Fitting an antibody Fv to the chaperone NapD

The site on NapD, a chaperone from an unclassified member of the Desulfobacteraceae, poses a mixed chemical problem. An acidic helix lies beside a strand offering aromatic rings, backbone hydrogen-bonding groups and more carboxylates, so a binder must cover nonpolar surface without stranding polar groups.

Target: MPIGGFVVNAQPEFVNEVAGELSDIDDVEVYGFDEKGNIVAVIDSESSTIMEAQVKKIEGLDSVLTVGVAYLHAEDEVEKIENGELVIDNPFQNRKKH

Starting Fv: VH: EVQLQESGPSLVKPSQTLSLTCSVTGDSIIFGQWSWIRKFPGNKLEYMGYITFTGSTYYHPSLKSRISITRDTSKNQHYLQLSSVTTEDTATYYCANVLQAYWGEGTLVTVSA VL: DIVLTQSPATLSVTPGDSVSLSCRASQSVSKNLHWYQQKSHESPRLLIKYAKKLVSGIPSRFSGSGSGTDFTLSINSVETEDFGMYFCQQMYSNPYTFGGGTKLEIK

In silico complex, binder last:
């Protein structure tokens, strides 16, 4: 079952409201946030397909600017991330959005 | 299992600096939001401040000139320093990660002349 | 600062009663309102986060409701271990603040 750590960047004036919205999304846990609009969210889902759907829901929130991957661990994908300190390109982020 | 443990002096003289350590085992402090909260006599709770995963801090405005929250990620510890204490700083001090529901046991600090 | 006013200050009940505890914010905190239990000589225990999300390991007799300024913690069929202090806490706007608490005591 995949688990991923994400940095959700929101408009700074809405960061607390976005944290509340994230808490309502299935499989999403808010770990913390700062006043610059950065939110740490962890997604622990049944499948990579479900995780991608949840990331798309997060990206669709009005005050969310970006979603970046902090780490990704999946038992069926061989461990790609040994430590949650590394920032790895998110396979759910389309390069088209730069 | 995640455990938070406060350590430091239980008695501090007025005008001195109160220094407390929160030691975290079972999870890394690199992610999340790590807070200090105190409970005064009479059951009043105060959210003193926190340090975020980026190392940014927030301090309660009434404490801003006297408080410092820092961390050492290699030791998995975060710290409170409160300078120029008075008897009004007598309280039970907790370290916490509120969103993850992690709380230390609390430590009573008495400020007495 | 956002002031949280809890009522009643004390609530005396018999085990088996159902109760509701009120928390009112001086301005909207959206759904960013958490509920805690604290027993004598113990650390606060998070019961409900974001107004209504039950924390893992908390009995289902606890529930939360409300948004904006008016919030309620409900306990369906109070048990003897439920007696103690209950606090609400907003995490919408810094400085984050706590309510004054409600004491739940045996009648």
């Amino acid at each position: 079952m995949p688990i991923g750590g994400f940095v959700v960047n929101a408009q700074p004036e809405f960061v607390n409201e976005v944290a509340g919205e994230l808490s309502d999304i299935d499989d999403v846990e808010v770990y913390g946030f700062d006043e610059k609009g950065n939110i740490v969210a962890v997604i622990d889902s049944e499948s990579s397909t479900i995780m991608e759907a949840q990331v798309k829901k997060i990206e669709g929130l009005d005050s969310v600017l970006t979603v970046g991957v902090a780490y990704l661990h999946a038992e069926d994908e061989v461990e790609k991330i040994e430590n949650g300190e590394l920032v790895i390109d998110n396979p759910f982020q389309n390069r088209k959005k730069h | 299992e995640v455990q938070l443990q406060e350590s430091g002096p239980s008695l501090v003289k007025p005008s001195q600096t109160l220094s407390l350590t929160c030691s975290v085992t079972g999870d890394s402090i690199i992610f999340g939001q790590w807070s200090w909260i105190r409970k005064f006599p009479g059951n009043k709770l105060e959210y003193m401040g926190y340090i975020t995963f980026t190392g940014s801090t927030y301090y309660h405005p009434s404490l801003k000139s006297r408080i410092s929250i820092t961390r050492d990620t290699s030791k998995n510890q975060h710290y409170l320093q409160l300078s120029s204490v008075t008897t009004e700083d007598t309280a039970t001090y907790y370290c916490a990660n509120v969103l993850q529901a992690y709380w230390g046991e609390g430590t009573l600090v008495t400020v007495s002349a | 600062d956002i002031v949280l006013t809890q009522s009643p200050a004390t609530l005396s009940v018999t085990p088996g009663d159902s109760v509701s505890l009120s928390c009112r914010a001086s301005q909207s905190v959206s759904k960013n309102l958490h509920w805690y239990q604290q027993k004598s000589h113990e650390s606060p225990r998070l019961l409900i986060k974001y107004a209504k999300k039950l924390v893992s390991g908390i009995p289902s007799r606890f529930s939360g409701s409300g948004s904006g300024t008016d919030f309620t913690l409900s306990i369906n069929s109070v048990e003897t271990e439920d007696f103690g202090m209950y606090f609400c806490q907003q995490m919408y706007s810094n400085p984050y603040t706590f309510g004054g608490g409600t004491k739940l005591e045996i009648k």

All structures, and all verdicts on whether a change strengthens, weakens or maintains binding, come from computation rather than measurement. Binder residues are marked HC (heavy chain) or LC (light chain), and unmarked residues are the target's. Numbering is sequential along each chain. The baseline is the best design so far.

Round 1. HC G32K/T54D/V98I is predicted to stabilize the complex and becomes the baseline. In CDR-H1, HC K32 lies against Y31, which glycine only grazed. HC D54 trades a hydrogen bond to D34 for a like-charge approach, and HC 98 makes no lasting contact either way. The added packing may outweigh the repulsion, though no change is isolated.

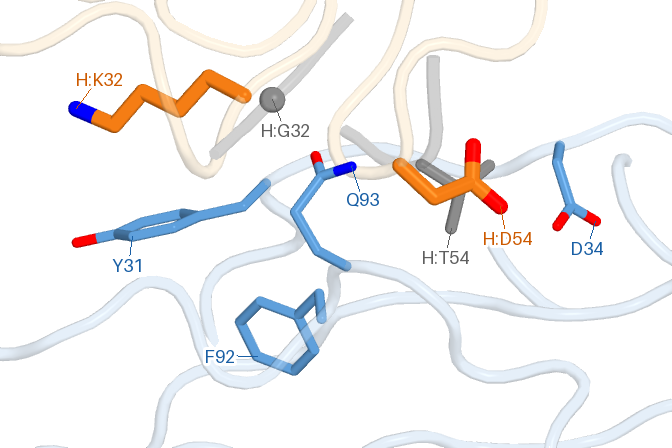
HC T54D and G32K near Y31 and D34, with old side chains gray, new ones orange and target residues blue. Throughout, dashed lines are the polar contacts of just the one model drawn; the text counts only contacts that most of the models share.

Round 2. With HC L99F/LC Y92K the modelled interaction gets weaker, and the baseline stays. HC F99, in CDR-H3, covers V30 through F33, where leucine reached only F33. LC K92 keeps a backbone hydrogen bond to N16 and adds a salt bridge to E17. However, HC Q33, Y50 and T52 all lose their packing on F33, which may cancel these gains.

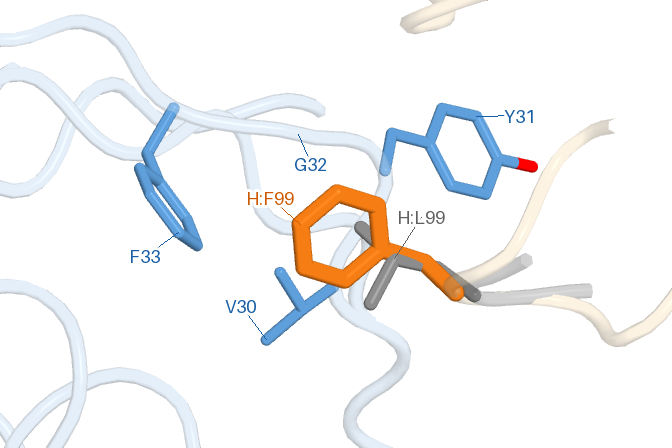
HC L99F beside V30, Y31, G32 and F33.

Round 3. HC S56D/LC S30I/N94D is computed to be strongly unfavorable and is dropped. No reliable pose emerges. HC S56 sat near D34, LC S30 near E17, and LC N94 hydrogen-bonded to E35, so two new carboxylates plausibly face acidic partners.

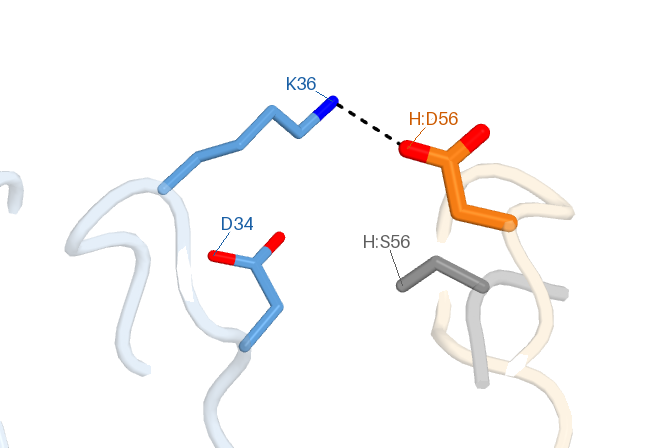
HC S56D with D34 and K36.

Round 4. HC T52Q/D54R/LC Y96H is predicted to destabilize the complex greatly and is discarded, its pose uncertain. HC T52 bonded to the F33 backbone and LC Y96 to N16. Arginine should suit D34 better than aspartate does, but any such benefit fails to rescue the set.

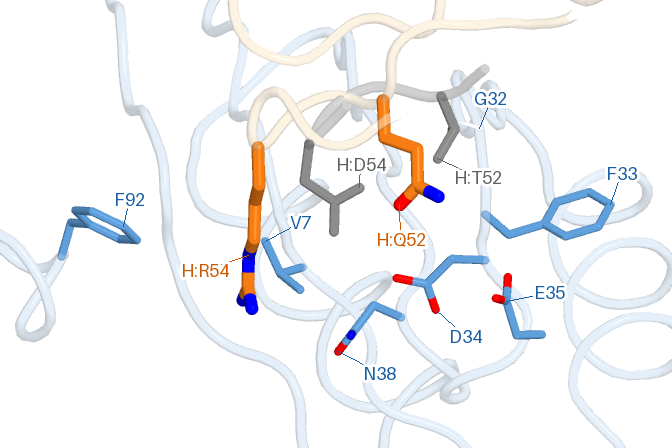
HC T52Q and D54R around F33, D34 and E35.

Round 5. HC F31N/Y58A/L99F makes the modelled interaction stronger, giving a new baseline. HC N31 gives up the ring's packing on N90, P91 and F92, while HC A58 still touches E35. HC F99 again spreads from F33 across V30 to G32, and LC K52 gains a salt bridge to D24. Since HC L99F also appears in round 2, its value seems to depend on the accompanying changes.

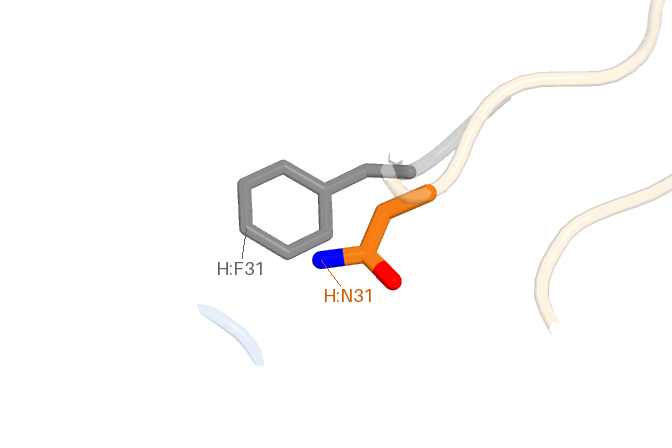
HC F31N, with no target residue near enough to draw.

Round 6. For HC T52I/LC K49N, the prediction is a much less stable complex with no dependable pose, so neither is kept. Isoleucine lacks the hydroxyl with which HC T52 can bond to the F33 backbone, and asparagine cannot reproduce the salt bridge from framework residue LC K49 to E29.

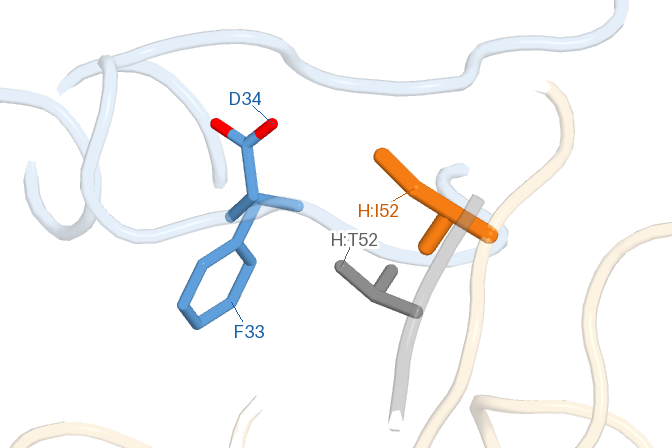
HC T52I next to F33 and D34.

Round 7. LC Y50Q/Y96H weakens the modelled interaction sharply and is rejected. LC Y50 lay across A19, G20, S23 and V30, and LC Y96 against F33. Smaller polar side chains probably cover these surfaces poorly, but the variant cannot be placed with confidence.

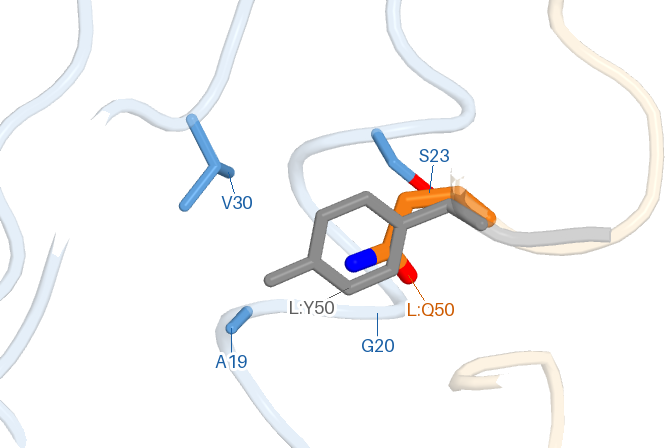
LC Y50Q overlaid on the baseline pose, with A19, G20, S23 and V30.

Round 8. HC T52Q/LC N32S is computed to be unfavorable, leaving the baseline in place. HC Q52 still touches D34 but loses the bond to the F33 backbone, and the shorter LC S32 loses the bond to the N16 backbone. HC Y50 and F53 also slip off F33, suggesting a looser hold on the strand.

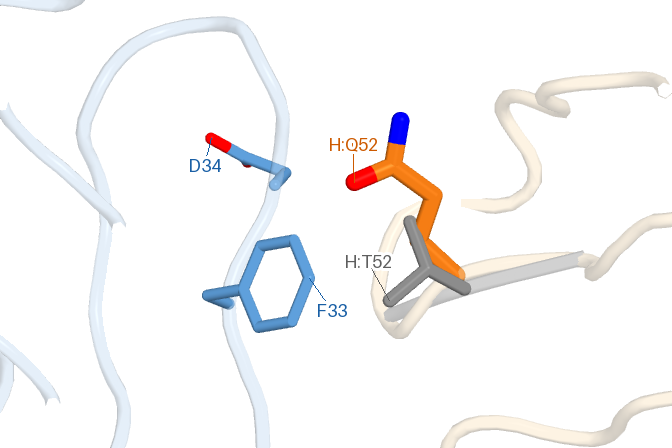
HC T52Q near F33 and D34.

Round 9. Under HC T52R/LC K53L/Y96F the modelled interaction becomes far weaker, and the set is abandoned. With no trustworthy pose, only the old contacts offer clues. Leucine cannot donate the hydrogen bonds LC K53 made to the S23 and V28 backbone, and arginine is bulky for the place of HC T52. Phenylalanine could in principle retain the LC Y96 packing on F33.

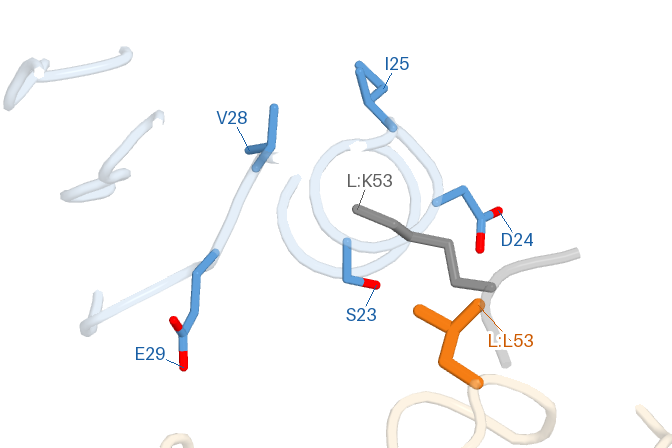
LC K53L with S23, D24 and V28.

Round 10. HC Q33V/F99A is predicted to destabilize the complex severely and is not retained. HC V33 only brushes F33, where glutamine bonded to its backbone and packed on G32. HC A99 reaches just Y31 out of the V30 to F33 stretch. The HC T52 bond goes too, so both polar anchoring and nonpolar cover shrink.

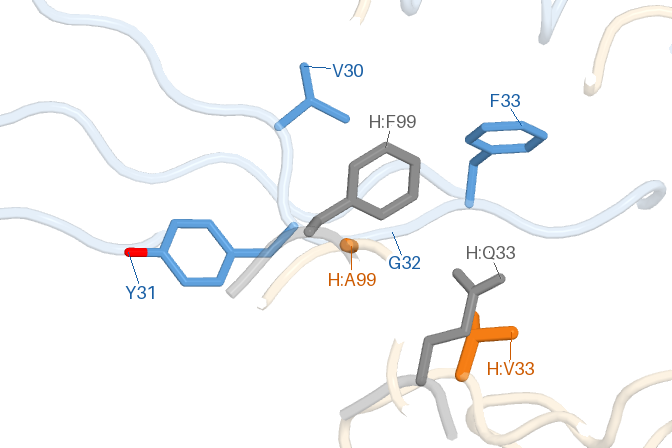
HC F99A and Q33V along V30 to F33.

Round 11. HC S56Y/F99L proves highly unfavorable in the computation, and the baseline holds. HC Y56 packs on and hydrogen-bonds to E35, whereas serine merely skimmed D34. But HC L99 retreats to F33 alone, and HC T52 loses its backbone partner. A peripheral gain apparently cannot repay these central losses.

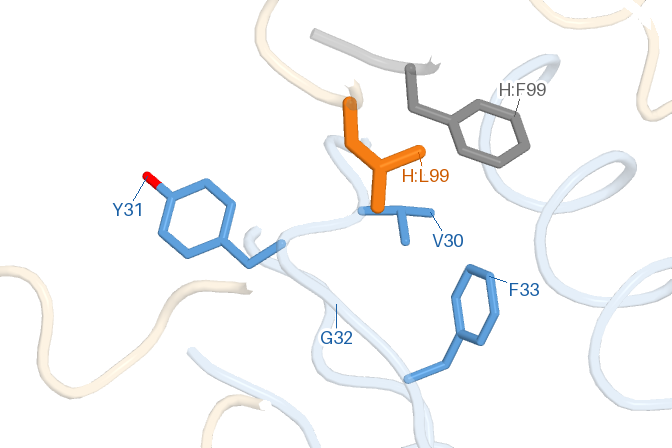
HC F99L opposite V30 to F33.

Round 12. HC F99V/LC K49R gives a weaker modelled interaction and is set aside. HC V99 keeps V30 and F33 but misses Y31 and G32. LC R49 retains the positive charge yet forms no stable contact, forfeiting the E29 salt bridge, so charge alone seems insufficient here.

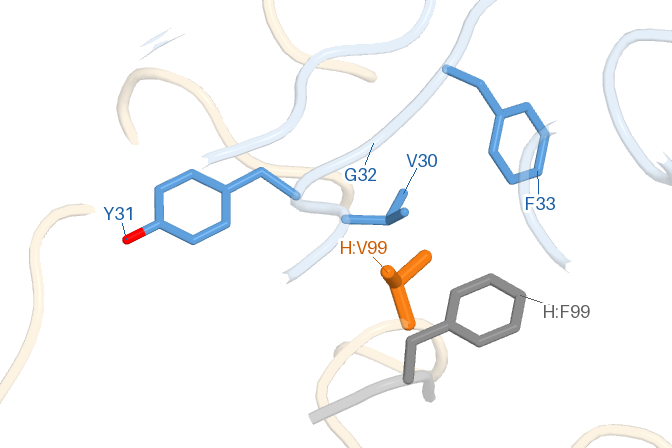
HC F99V against V30 to F33.

Round 13. A large predicted destabilization follows HC T52K/LC S30N/Y50N, which goes no further. The pose is unresolved. The set replaces the hydrogen-bonding partners of the F33 backbone (HC T52) and E17 (LC S30), and removes the LC Y50 ring from the helix; any of these could be responsible.

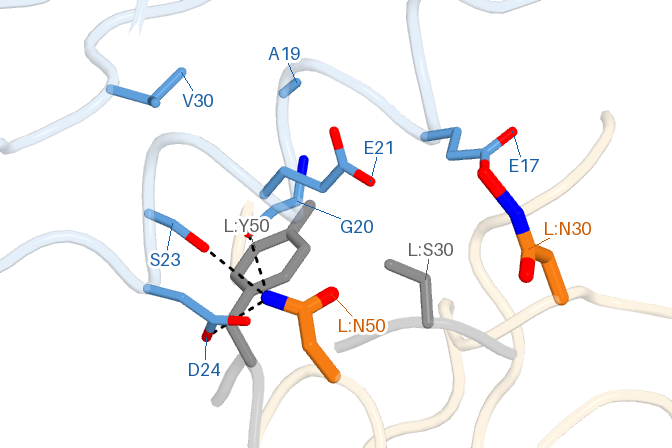
LC Y50N and S30N with E17, A19, G20 and S23.

Round 14. LC Y92K/N94L, both in CDR-L3, is computed to be favorable and is adopted as the baseline. The pose shifts. LC K92 bonds to the E13 backbone, replacing tyrosine's contacts with N16 and E17, and LC L94 packs on E35 where asparagine had no lasting contact. HC D54 leaves D34, although HC D27 now nears E29. LC Y92K was part of a losing pair in round 2, so the benefit may lie in the leucine or the overall repositioning.

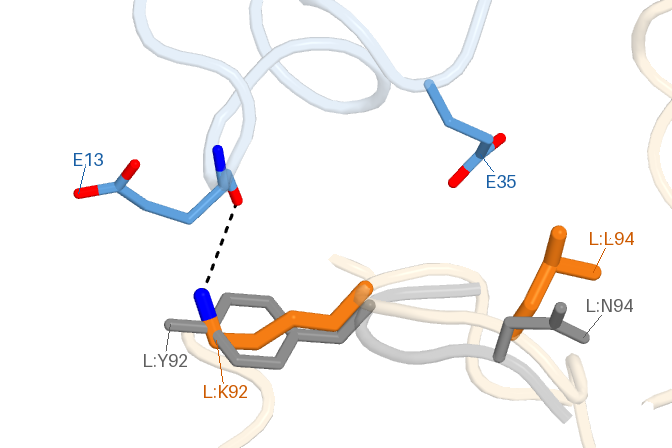
LC Y92K and N94L with E13 and E35.

Round 15. HC N31F/T52S/LC V29I is predicted to leave the complex far less stable and is declined. HC F31 packs on N90 to F92 but loses asparagine's N90 hydrogen bond and Y31 contact. HC S52 keeps the F33 backbone bond without the packing, hinting that threonine's methyl matters. LC 29 stays out of steady contact, and the HC K32 salt bridge to E29 disappears.

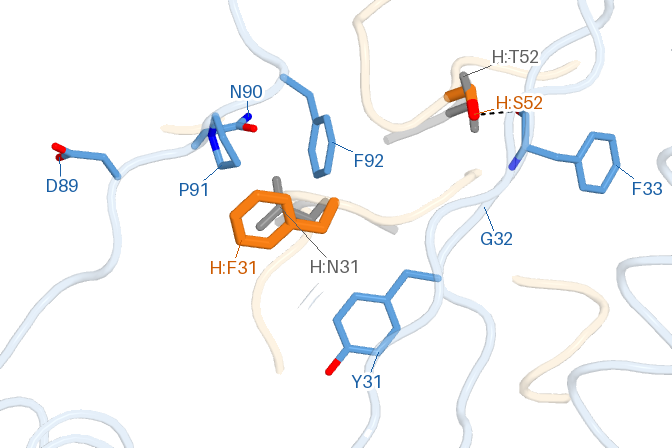
HC N31F and T52S amid Y31, F33, N90 and F92.

Round 16. With HC Q33Y/LC N32S/K49Y, modelled binding weakens drastically, so the baseline is unchanged. No convincing pose remains. HC Q33 bonded to the backbone of Y31 and F33, LC N32 to that of E17, and LC K49 paired with D24. Tyrosine may crowd the strand while the light chain loses two polar links.

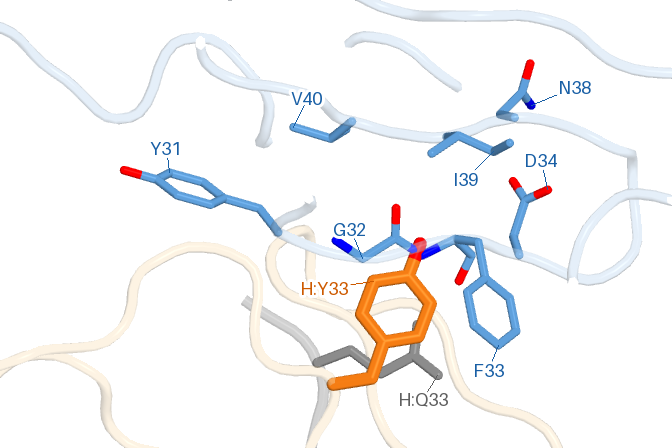
HC Q33Y overlaid on the baseline pose, with Y31, G32 and F33.

Round 17. HC N31Y/D54S is computed to be very unfavorable and is not carried forward. The pose moves, with HC Y31 packing on I88, N90 and P91 and bonding to the D89 backbone, instead of touching Y31 and F92. HC S54 makes only glancing contacts, where aspartate engaged Q93 and K96. As in round 15, a ring at HC 31 accompanies loss of the HC K32 salt bridge, perhaps by drawing CDR-H1 off the strand.

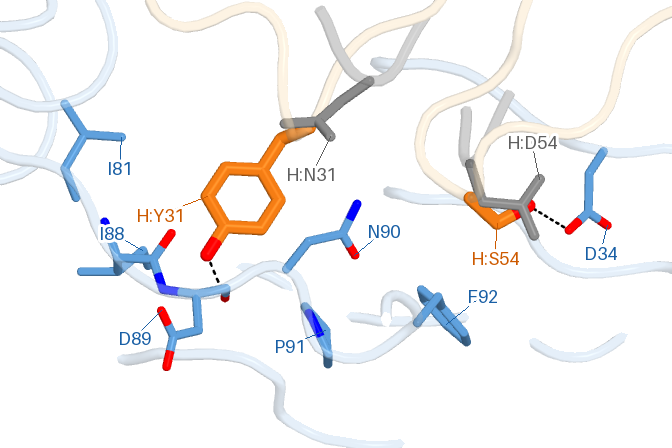
HC N31Y and D54S with D34, I88, D89, N90 and P91.

The best design comes from round 14 and carries HC F31N/G32K/T54D/Y58A/V98I/L99F and LC Y92K/N94L. Its interface is confidently modelled, and its predicted binding is far stronger than at the start.

Final Fv: VH: EVQLQESGPSLVKPSQTLSLTCSVTGDSIINKQWSWIRKFPGNKLEYMGYITFDGSTAYHPSLKSRISITRDTSKNQHYLQLSSVTTEDTATYYCANIFQAYWGEGTLVTVSA VL: DIVLTQSPATLSVTPGDSVSLSCRASQSVSKNLHWYQQKSHESPRLLIKYAKKLVSGIPSRFSGSGSGTDFTLSINSVETEDFGMYFCQQMKSLPYTFGGGTKLEIK

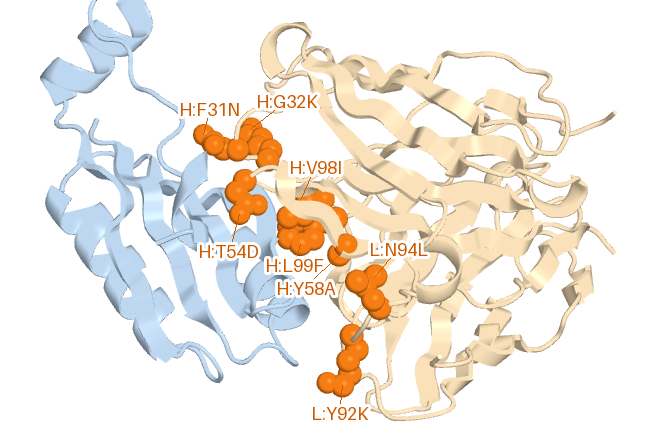
The final complex, with the target pale blue, the binder pale orange and changed side chains as orange spheres.

Because changes always come in groups, individual preferences remain inferences. The predictions favor holding the Y31 to F33 strand with HC Q33 and T52 as backbone hydrogen-bonding partners, surrounded by packing from HC Y50, F53 and I98. HC 99 seems to need a large aromatic, which finally rests on A19, S23 and V30. HC 31 does best with a small amide, and HC D54 sits by Q93 and K96.

On the helix, the predictions favor the LC Y50 ring against G20 and the LC N32 amide at E17. Lysines answer the acids: LC K31 at E17 and E21, LC K49 and K53 at D24, and HC K32 at the strand's E29. E35 takes hydrogen bonds from HC Y50 and LC Y96, plus packing from LC L94. They argue against replacing HC T52, shrinking HC F99, putting rings at HC 31 or 33, giving up the light-chain tyrosines at 50 and 96, or adding carboxylates at HC 56 and LC 94 together.